The target was a cyclic nucleotide-binding domain-containing protein from Thalassospira.

Target sequence: MLTLRDCIDFSDLSEEEILAIAECEHIPLLSALEEGESLVHTPRGRKQIAVMIDGQAEICERTGNTVHARHLRRVRDVFLNRFGKVVAGP

Starting binder sequence: SLSEKEKEEVDRKIDEAAELIREAKEKGDEEFIRLIGVLYVILMGKVMSGASDEQALEILERFLRTIKEALSQ

In silico complex, binder last:
Amino acid sequence: MLTLRDCIDFSDLSEEEILAIAECEHIPLLSALEEGESLVHTPRGRKQIAVMIDGQAEICERTGNTVHARHLRRVRDVFLNRFGKVVAGP
Amino acid sequence: SLSEKEKEEVDRKIDEAAELIREAKEKGDEEFIRLIGVLYVILMGKVMSGASDEQALEILERFLRTIKEALSQ
């Protein structure tokens, strides 16, 4: 049996990253996986993913969902750390 | 770079993957077909992103195993 979990496990993205993209783009989860996978293999594409997640976090913060905004920024930070150098913060 | 033998093996694995995808599409319902399409996108992303030919073989073998296991159910 083939499931969405199988696709996520085969992919280069975490479920949280895929969910964040889906939220940002207002698209189904499987479509977000496809888009994310097409982007994740280049530094420019990974930057685009990070920008999408950060943009959604900004929207959440402006609309009062500060807990979710914080979660999304953590997802972005974990993503960047996994695929490239992350400048150490305070 | 690959020897002629290694290039032929990659080609065989690609052909096997294509045939297995065709079988999966004939056997599966709409959901199964959609999931196969997504797995193919992931495969191509990994292969086209600068994978060595040895890495491409490993990824193709993993893809083929995933589909074969799904079809055996």

All structures and binding effects described here were computed, and none was measured.

The first variant carried R62Y, in the binder's third helix, where Arg62 lay against the target's Phe10. The mutation was predicted to be neutral, and the starting sequence remained the working design. Tyrosine met the same phenylalanine, which suggests that an aromatic ring and the long stem of an arginine covered it about equally well.

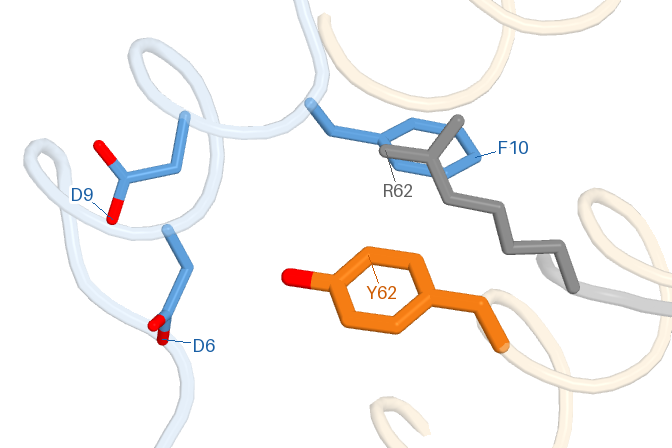
R62Y is shown with target Asp6, Asp9 and Phe10, with the old side chain in gray, the new one in orange and the target's residues in blue. Throughout, dashed lines are the polar contacts of just the one model drawn; the text follows the consensus of the predictions, so the two can differ.

S49Q changed a binder loop serine that touched the target's His41. It was computed to be unfavorable and was dropped. The binder could not be placed reliably on the target, so there were no new contacts to explain the result.

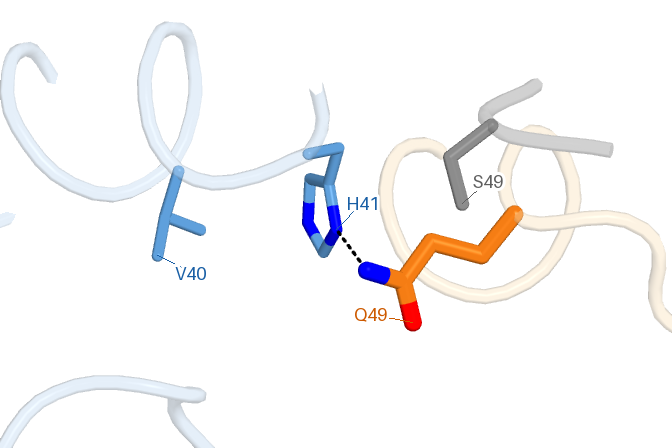
S49Q is shown beside target Val40 and His41.

L35Q+I42L altered two residues in the binder's second helix. Leu35 had nestled among target Leu2, Thr3, Cys7 and Leu30, while Ile42 had reached target Cys7, Phe10, Ser11, Leu33 and Glu37. The pair was predicted to be strongly deleterious, gave no dependable model of the complex and was discarded. A polar amide in largely nonpolar surroundings is a plausible cause, but the changed branching at position 42 may also have mattered.

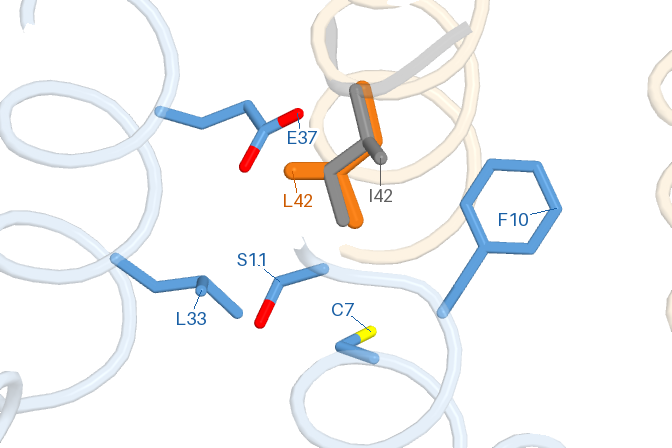
I42L is shown among target Cys7, Phe10, Ser11, Leu33 and Glu37.

In L35I+R62Q, the same leucine was replaced along with the arginine next to target Phe10. This variant was computed to be unfavorable and was set aside, its bound arrangement uncertain. Isoleucine branches closer to the backbone than leucine and may have fitted less well, or glutamine may have covered Phe10 poorly. The two effects could not be separated.

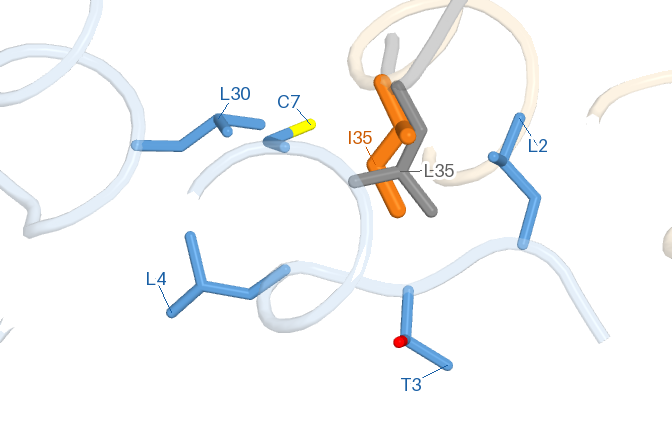
L35I is shown with target Leu2, Thr3, Leu4, Cys7 and Leu30.

Next came D11E+F32Q. The binder's Asp11, in the first helix, had no lasting contact with the target, and its Phe32, in the second, rested on target Leu2. Predicted to be beneficial, this variant became the working design. Glu11 still did not engage the target, whereas Gln32 touched target Met1 and Leu2 and hydrogen-bonded to the Leu2 backbone. An amide can satisfy a backbone polar group as a phenyl ring cannot, which offers a possible explanation, although neither mutation was tried alone.

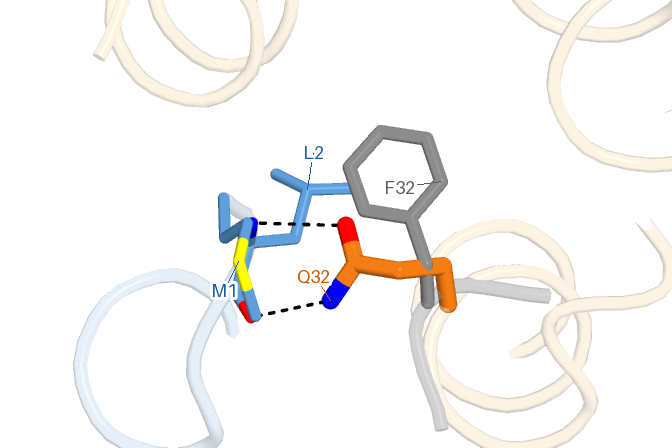
F32Q is shown next to target Met1 and Leu2.

S49E put a glutamate in place of the loop serine beside target His41. The prediction was neutral, and serine stayed. Glu49 kept the histidine contact and added no other. The contacts did not explain why glutamate was tolerated when the similarly sized glutamine had not been.

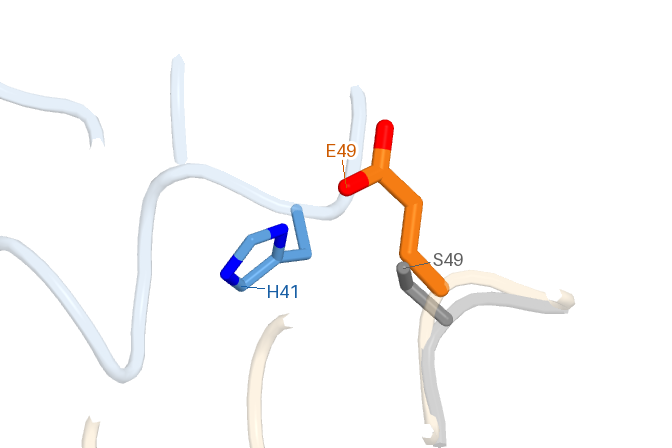
S49E is shown with target His41.

L43K replaced a second-helix leucine that only grazed target Phe10. It was computed to be highly unfavorable and was not kept. No reliable complex emerged. A leucine with so little target contact may mainly support the binder's own core, where a charged lysine would be costly to bury.

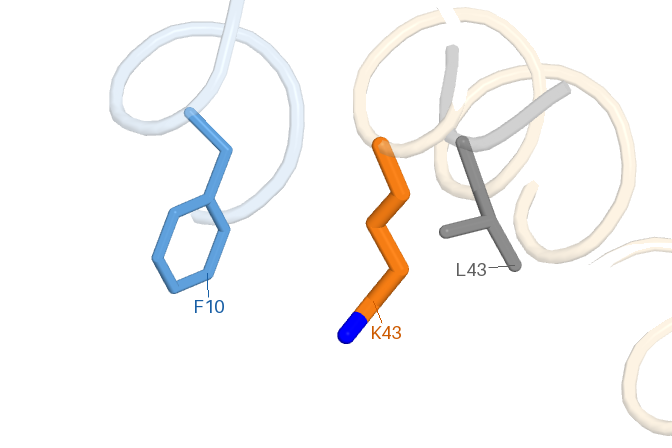
L43K is shown near target Phe10.

I42V shortened the binder's Ile42, which in the working design contacted target Cys7, Phe10, Ser11 and Glu37. The effect was predicted to be neutral, so isoleucine was retained. Valine kept all of these partners except Cys7, and the binder's Val41 lost touch with target Glu34. A smaller side chain with the same branching apparently filled enough of the site.

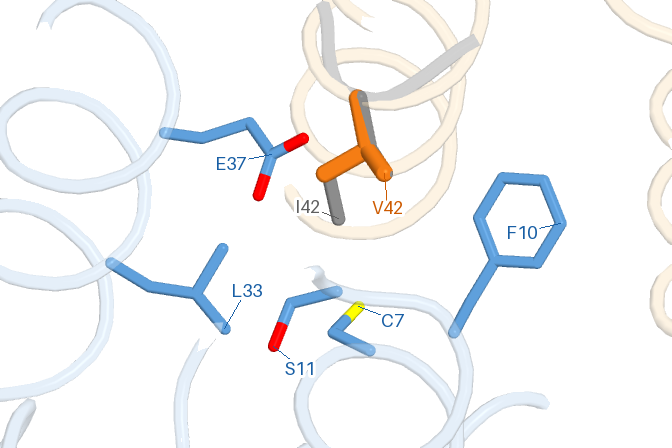
I42V is shown amid target Cys7, Phe10, Ser11, Leu33 and Glu37.

Q32L removed the binder glutamine that touched target Met1 and Leu2 and bonded to the latter's backbone. This mutation was predicted to be deleterious, and glutamine stayed. Leu32 touched only Leu2, without the hydrogen bond. Elsewhere, binder Ile36 parted from target Leu2, binder Phe63 parted from target Phe10, and binder Ala70 lost its backbone hydrogen bond to target Met1. The glutamine therefore seemed to hold the start of the target chain in a position that helped other contacts form.

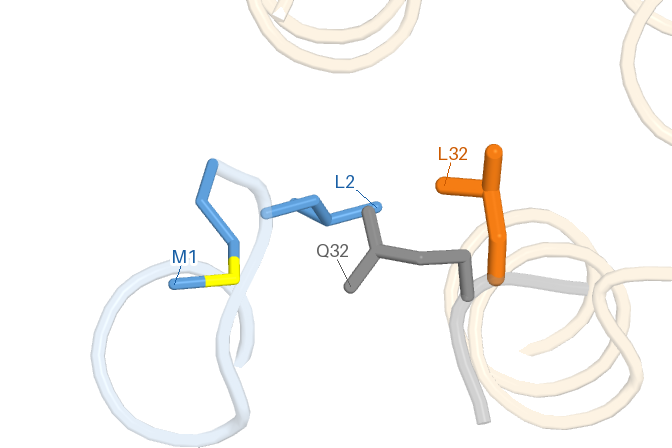
Q32L is shown alongside target Met1 and Leu2.

L35W placed a tryptophan where the binder's Leu35 met target Leu2, Thr3, Cys7 and Leu30. The variant was computed to be very unfavorable and was rejected. Trp35 kept all those neighbors and also reached target Leu4, but the salt bridge between binder Arg34 and target Glu34 disappeared. The bulky indole may have strained the fit between the helices. Touching more residues did not mean better predicted binding.

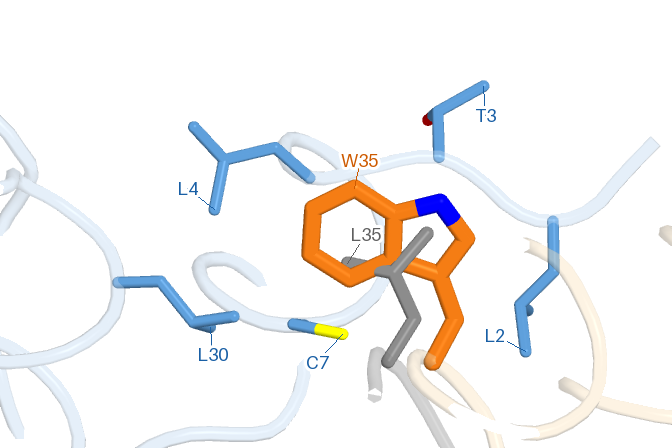
L35W is shown among target Leu2, Thr3, Leu4, Cys7 and Leu30.

E69R reversed the charge of a third-helix glutamate that had no consistent partner on the target. It was computed to be favorable and joined the working design. Arg69 formed a salt bridge with target Asp6, although binder Val41 lost its contact with target Glu34. This stretch of the target is acidic, with Asp6, Asp9 and Asp12, so the mutation probably exchanged repulsion for attraction.

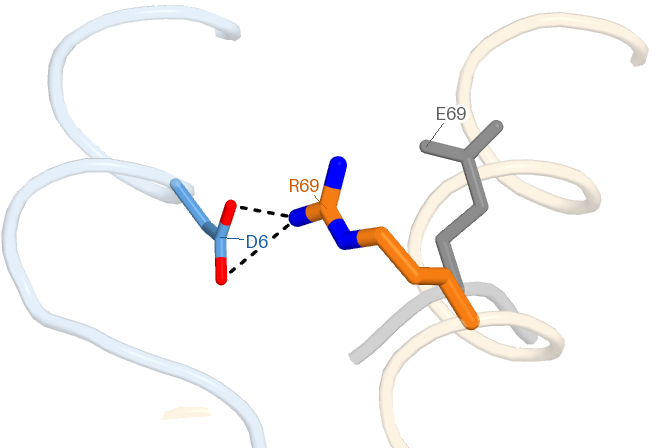
E69R is shown with target Asp6.

With L35F, another aromatic residue replaced the binder leucine surrounded by target Leu2, Thr3, Cys7 and Leu30. It was predicted to be neutral, and leucine remained. Phe35 reached the same target residues as tryptophan had, Leu4 included, with no losses elsewhere. The site seemed to have room for a single ring but not for the larger fused pair.

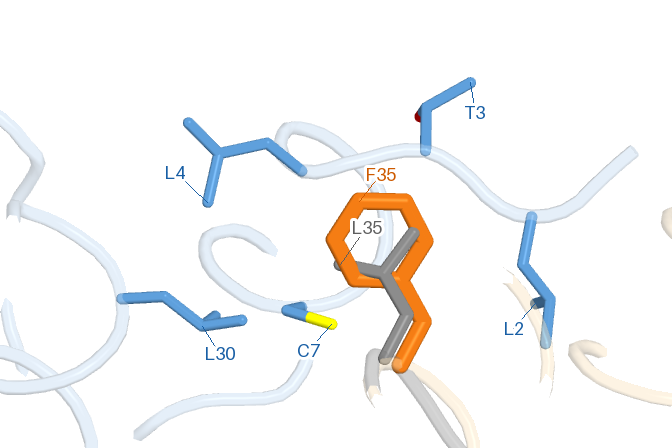
L35F is shown beside target Leu2, Thr3, Leu4, Cys7 and Leu30.

A51D+I59R changed a loop alanine with no persistent target contact and a third-helix isoleucine that leaned on target Phe10. Together the mutations were predicted to be severely deleterious, and neither was kept. Asp51 found no target partner, Arg59 only brushed Phe10, and binder Ile42 lost target Cys7. Putting a charge into the nonpolar surroundings of Phe10 may have loosened the interface, though a cost from Asp51 could not be excluded.

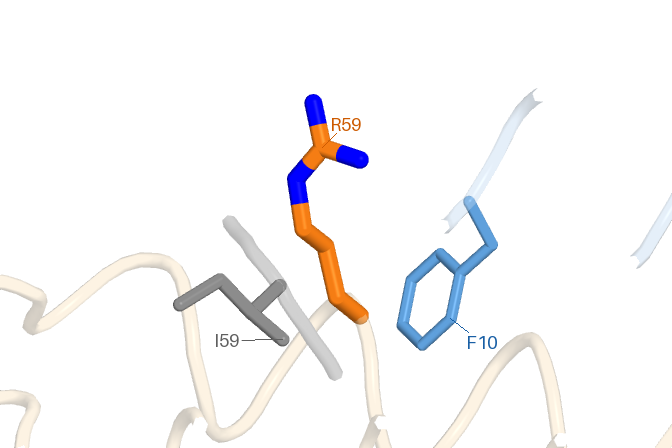
I59R is shown next to target Phe10.

G45I added a side chain in the second helix, where the binder's Gly45 made only glancing contact with target His41. The variant was predicted to be beneficial and became the working design. Ile45 settled against target Glu37 and Ser38, and binder Val41 regained target Glu34. Binder Lys46 gained a salt bridge to target Glu37 while giving up its packing against target Asp12. Isoleucine probably filled an empty space, and replacing a flexible glycine may also have steadied the helix.

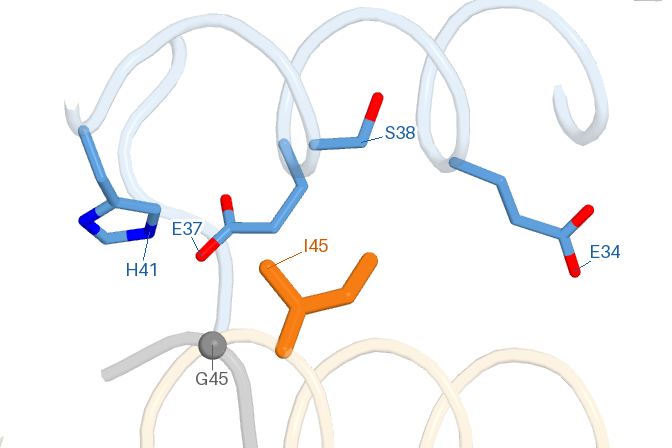
G45I is shown with target Glu34, Glu37, Ser38 and His41.

I42V was then tried in this new background, where the binder's Ile42 touched target Cys7, Phe10, Ser11, Leu33 and Glu37. Again it was predicted to be neutral and was not adopted. Val42 retained only Phe10 and Glu37, suggesting that the longer reach of isoleucine contributed little.

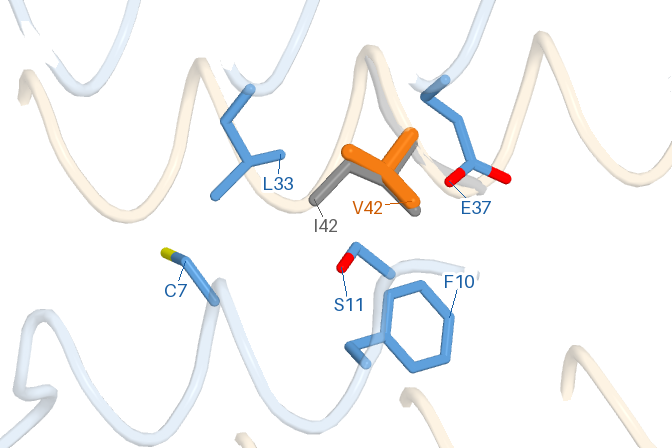
I42V is shown together with target Cys7, Phe10, Ser11, Leu33 and Glu37.

I45P replaced the binder isoleucine lying against target Glu37 and Ser38. The computed effect was strongly unfavorable, and isoleucine stayed. Pro45 made no sustained target contact, and the binder's Val41, Lys46 and Ser49 lost their packing against target Glu34, Phe10 and His41, respectively. A new contact between binder Thr66 and target Phe10 did not compensate. Proline lacks the backbone amide hydrogen that helical bonding requires, so it probably distorted this end of the second helix.

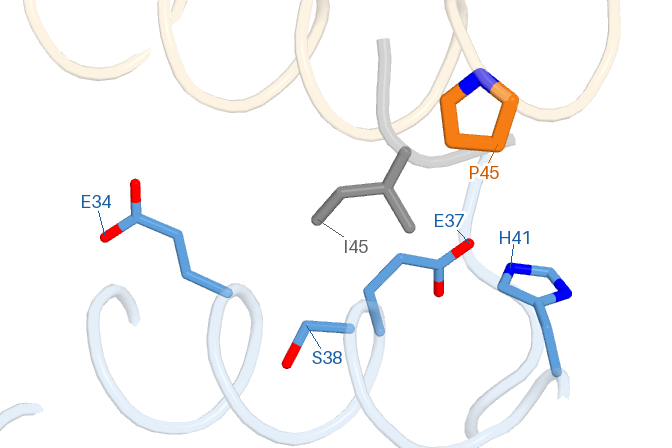
I45P is shown near target Glu34, Glu37, Ser38 and His41.

A24I enlarged a first-helix alanine that had no regular contact with the target. This mutation was computed to be favorable and was carried forward. Ile24 reached target Leu2, and its added nonpolar bulk likely helped enclose that leucine.

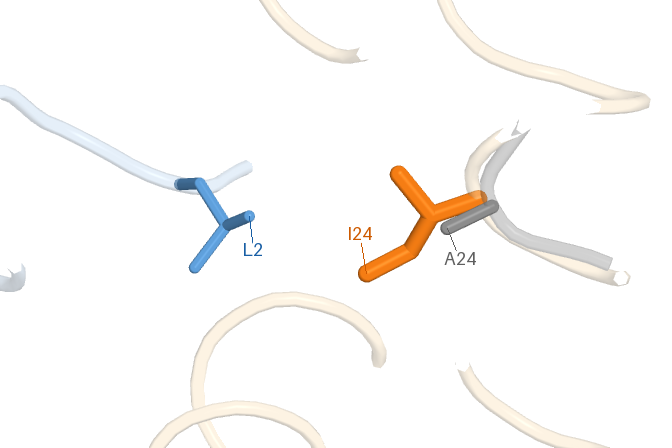
A24I is shown beside target Leu2.

The best design overall thus carried D11E+A24I+F32Q+G45I+E69R. Relative to the start, this combination was predicted to be strongly beneficial, and its interface was modelled with confidence.

Final binder sequence: SLSEKEKEEVERKIDEAAELIREIKEKGDEEQIRLIGVLYVILMIKVMSGASDEQALEILERFLRTIKRALSQ

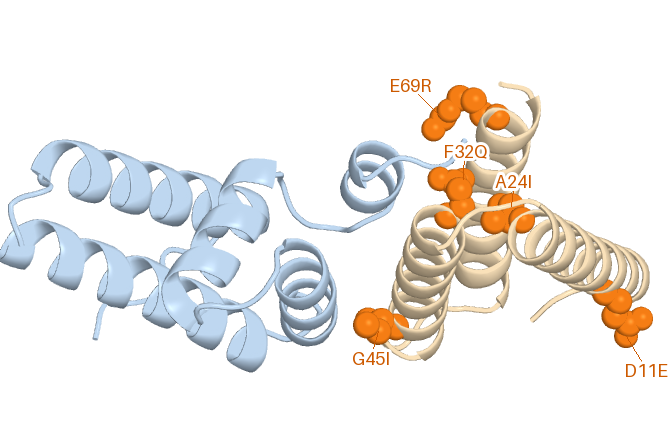
The whole final complex is shown with the target in pale blue, the binder in pale orange and the side chains that differ from the start as orange spheres.

Overall, the predictions favored a binder whose second helix presented a nonpolar face, with Leu35, Val38, Leu39 and Ile42 covering the target patch formed by Leu2, Cys7, Phe10, Leu30 and Leu33. Position 35 accepted leucine or phenylalanine, and position 42 isoleucine or valine. Isoleucines at binder positions 24 and 45 extended the packing toward target Leu2 at one end and target Glu37 and Ser38 at the other. Around this center, the models favored polar groups with definite partners: binder Gln32 bonded to the backbone of target Leu2, and binder Arg69 paired with target Asp6. Binder Lys46, which was never varied, bridged to target Asp12 and Glu37.

The predictions argued against tryptophan at binder position 35, leucine in place of Gln32, lysine at 43, proline at 45 and glutamine at 49. Less certainly, because they came paired with other mutations, glutamine or isoleucine at 35 and arginine at 59 were also disfavored. The computed preference was for an unbroken helix with well-fitted nonpolar side chains at the center, and for hydrogen bonds and positive charges at the rim.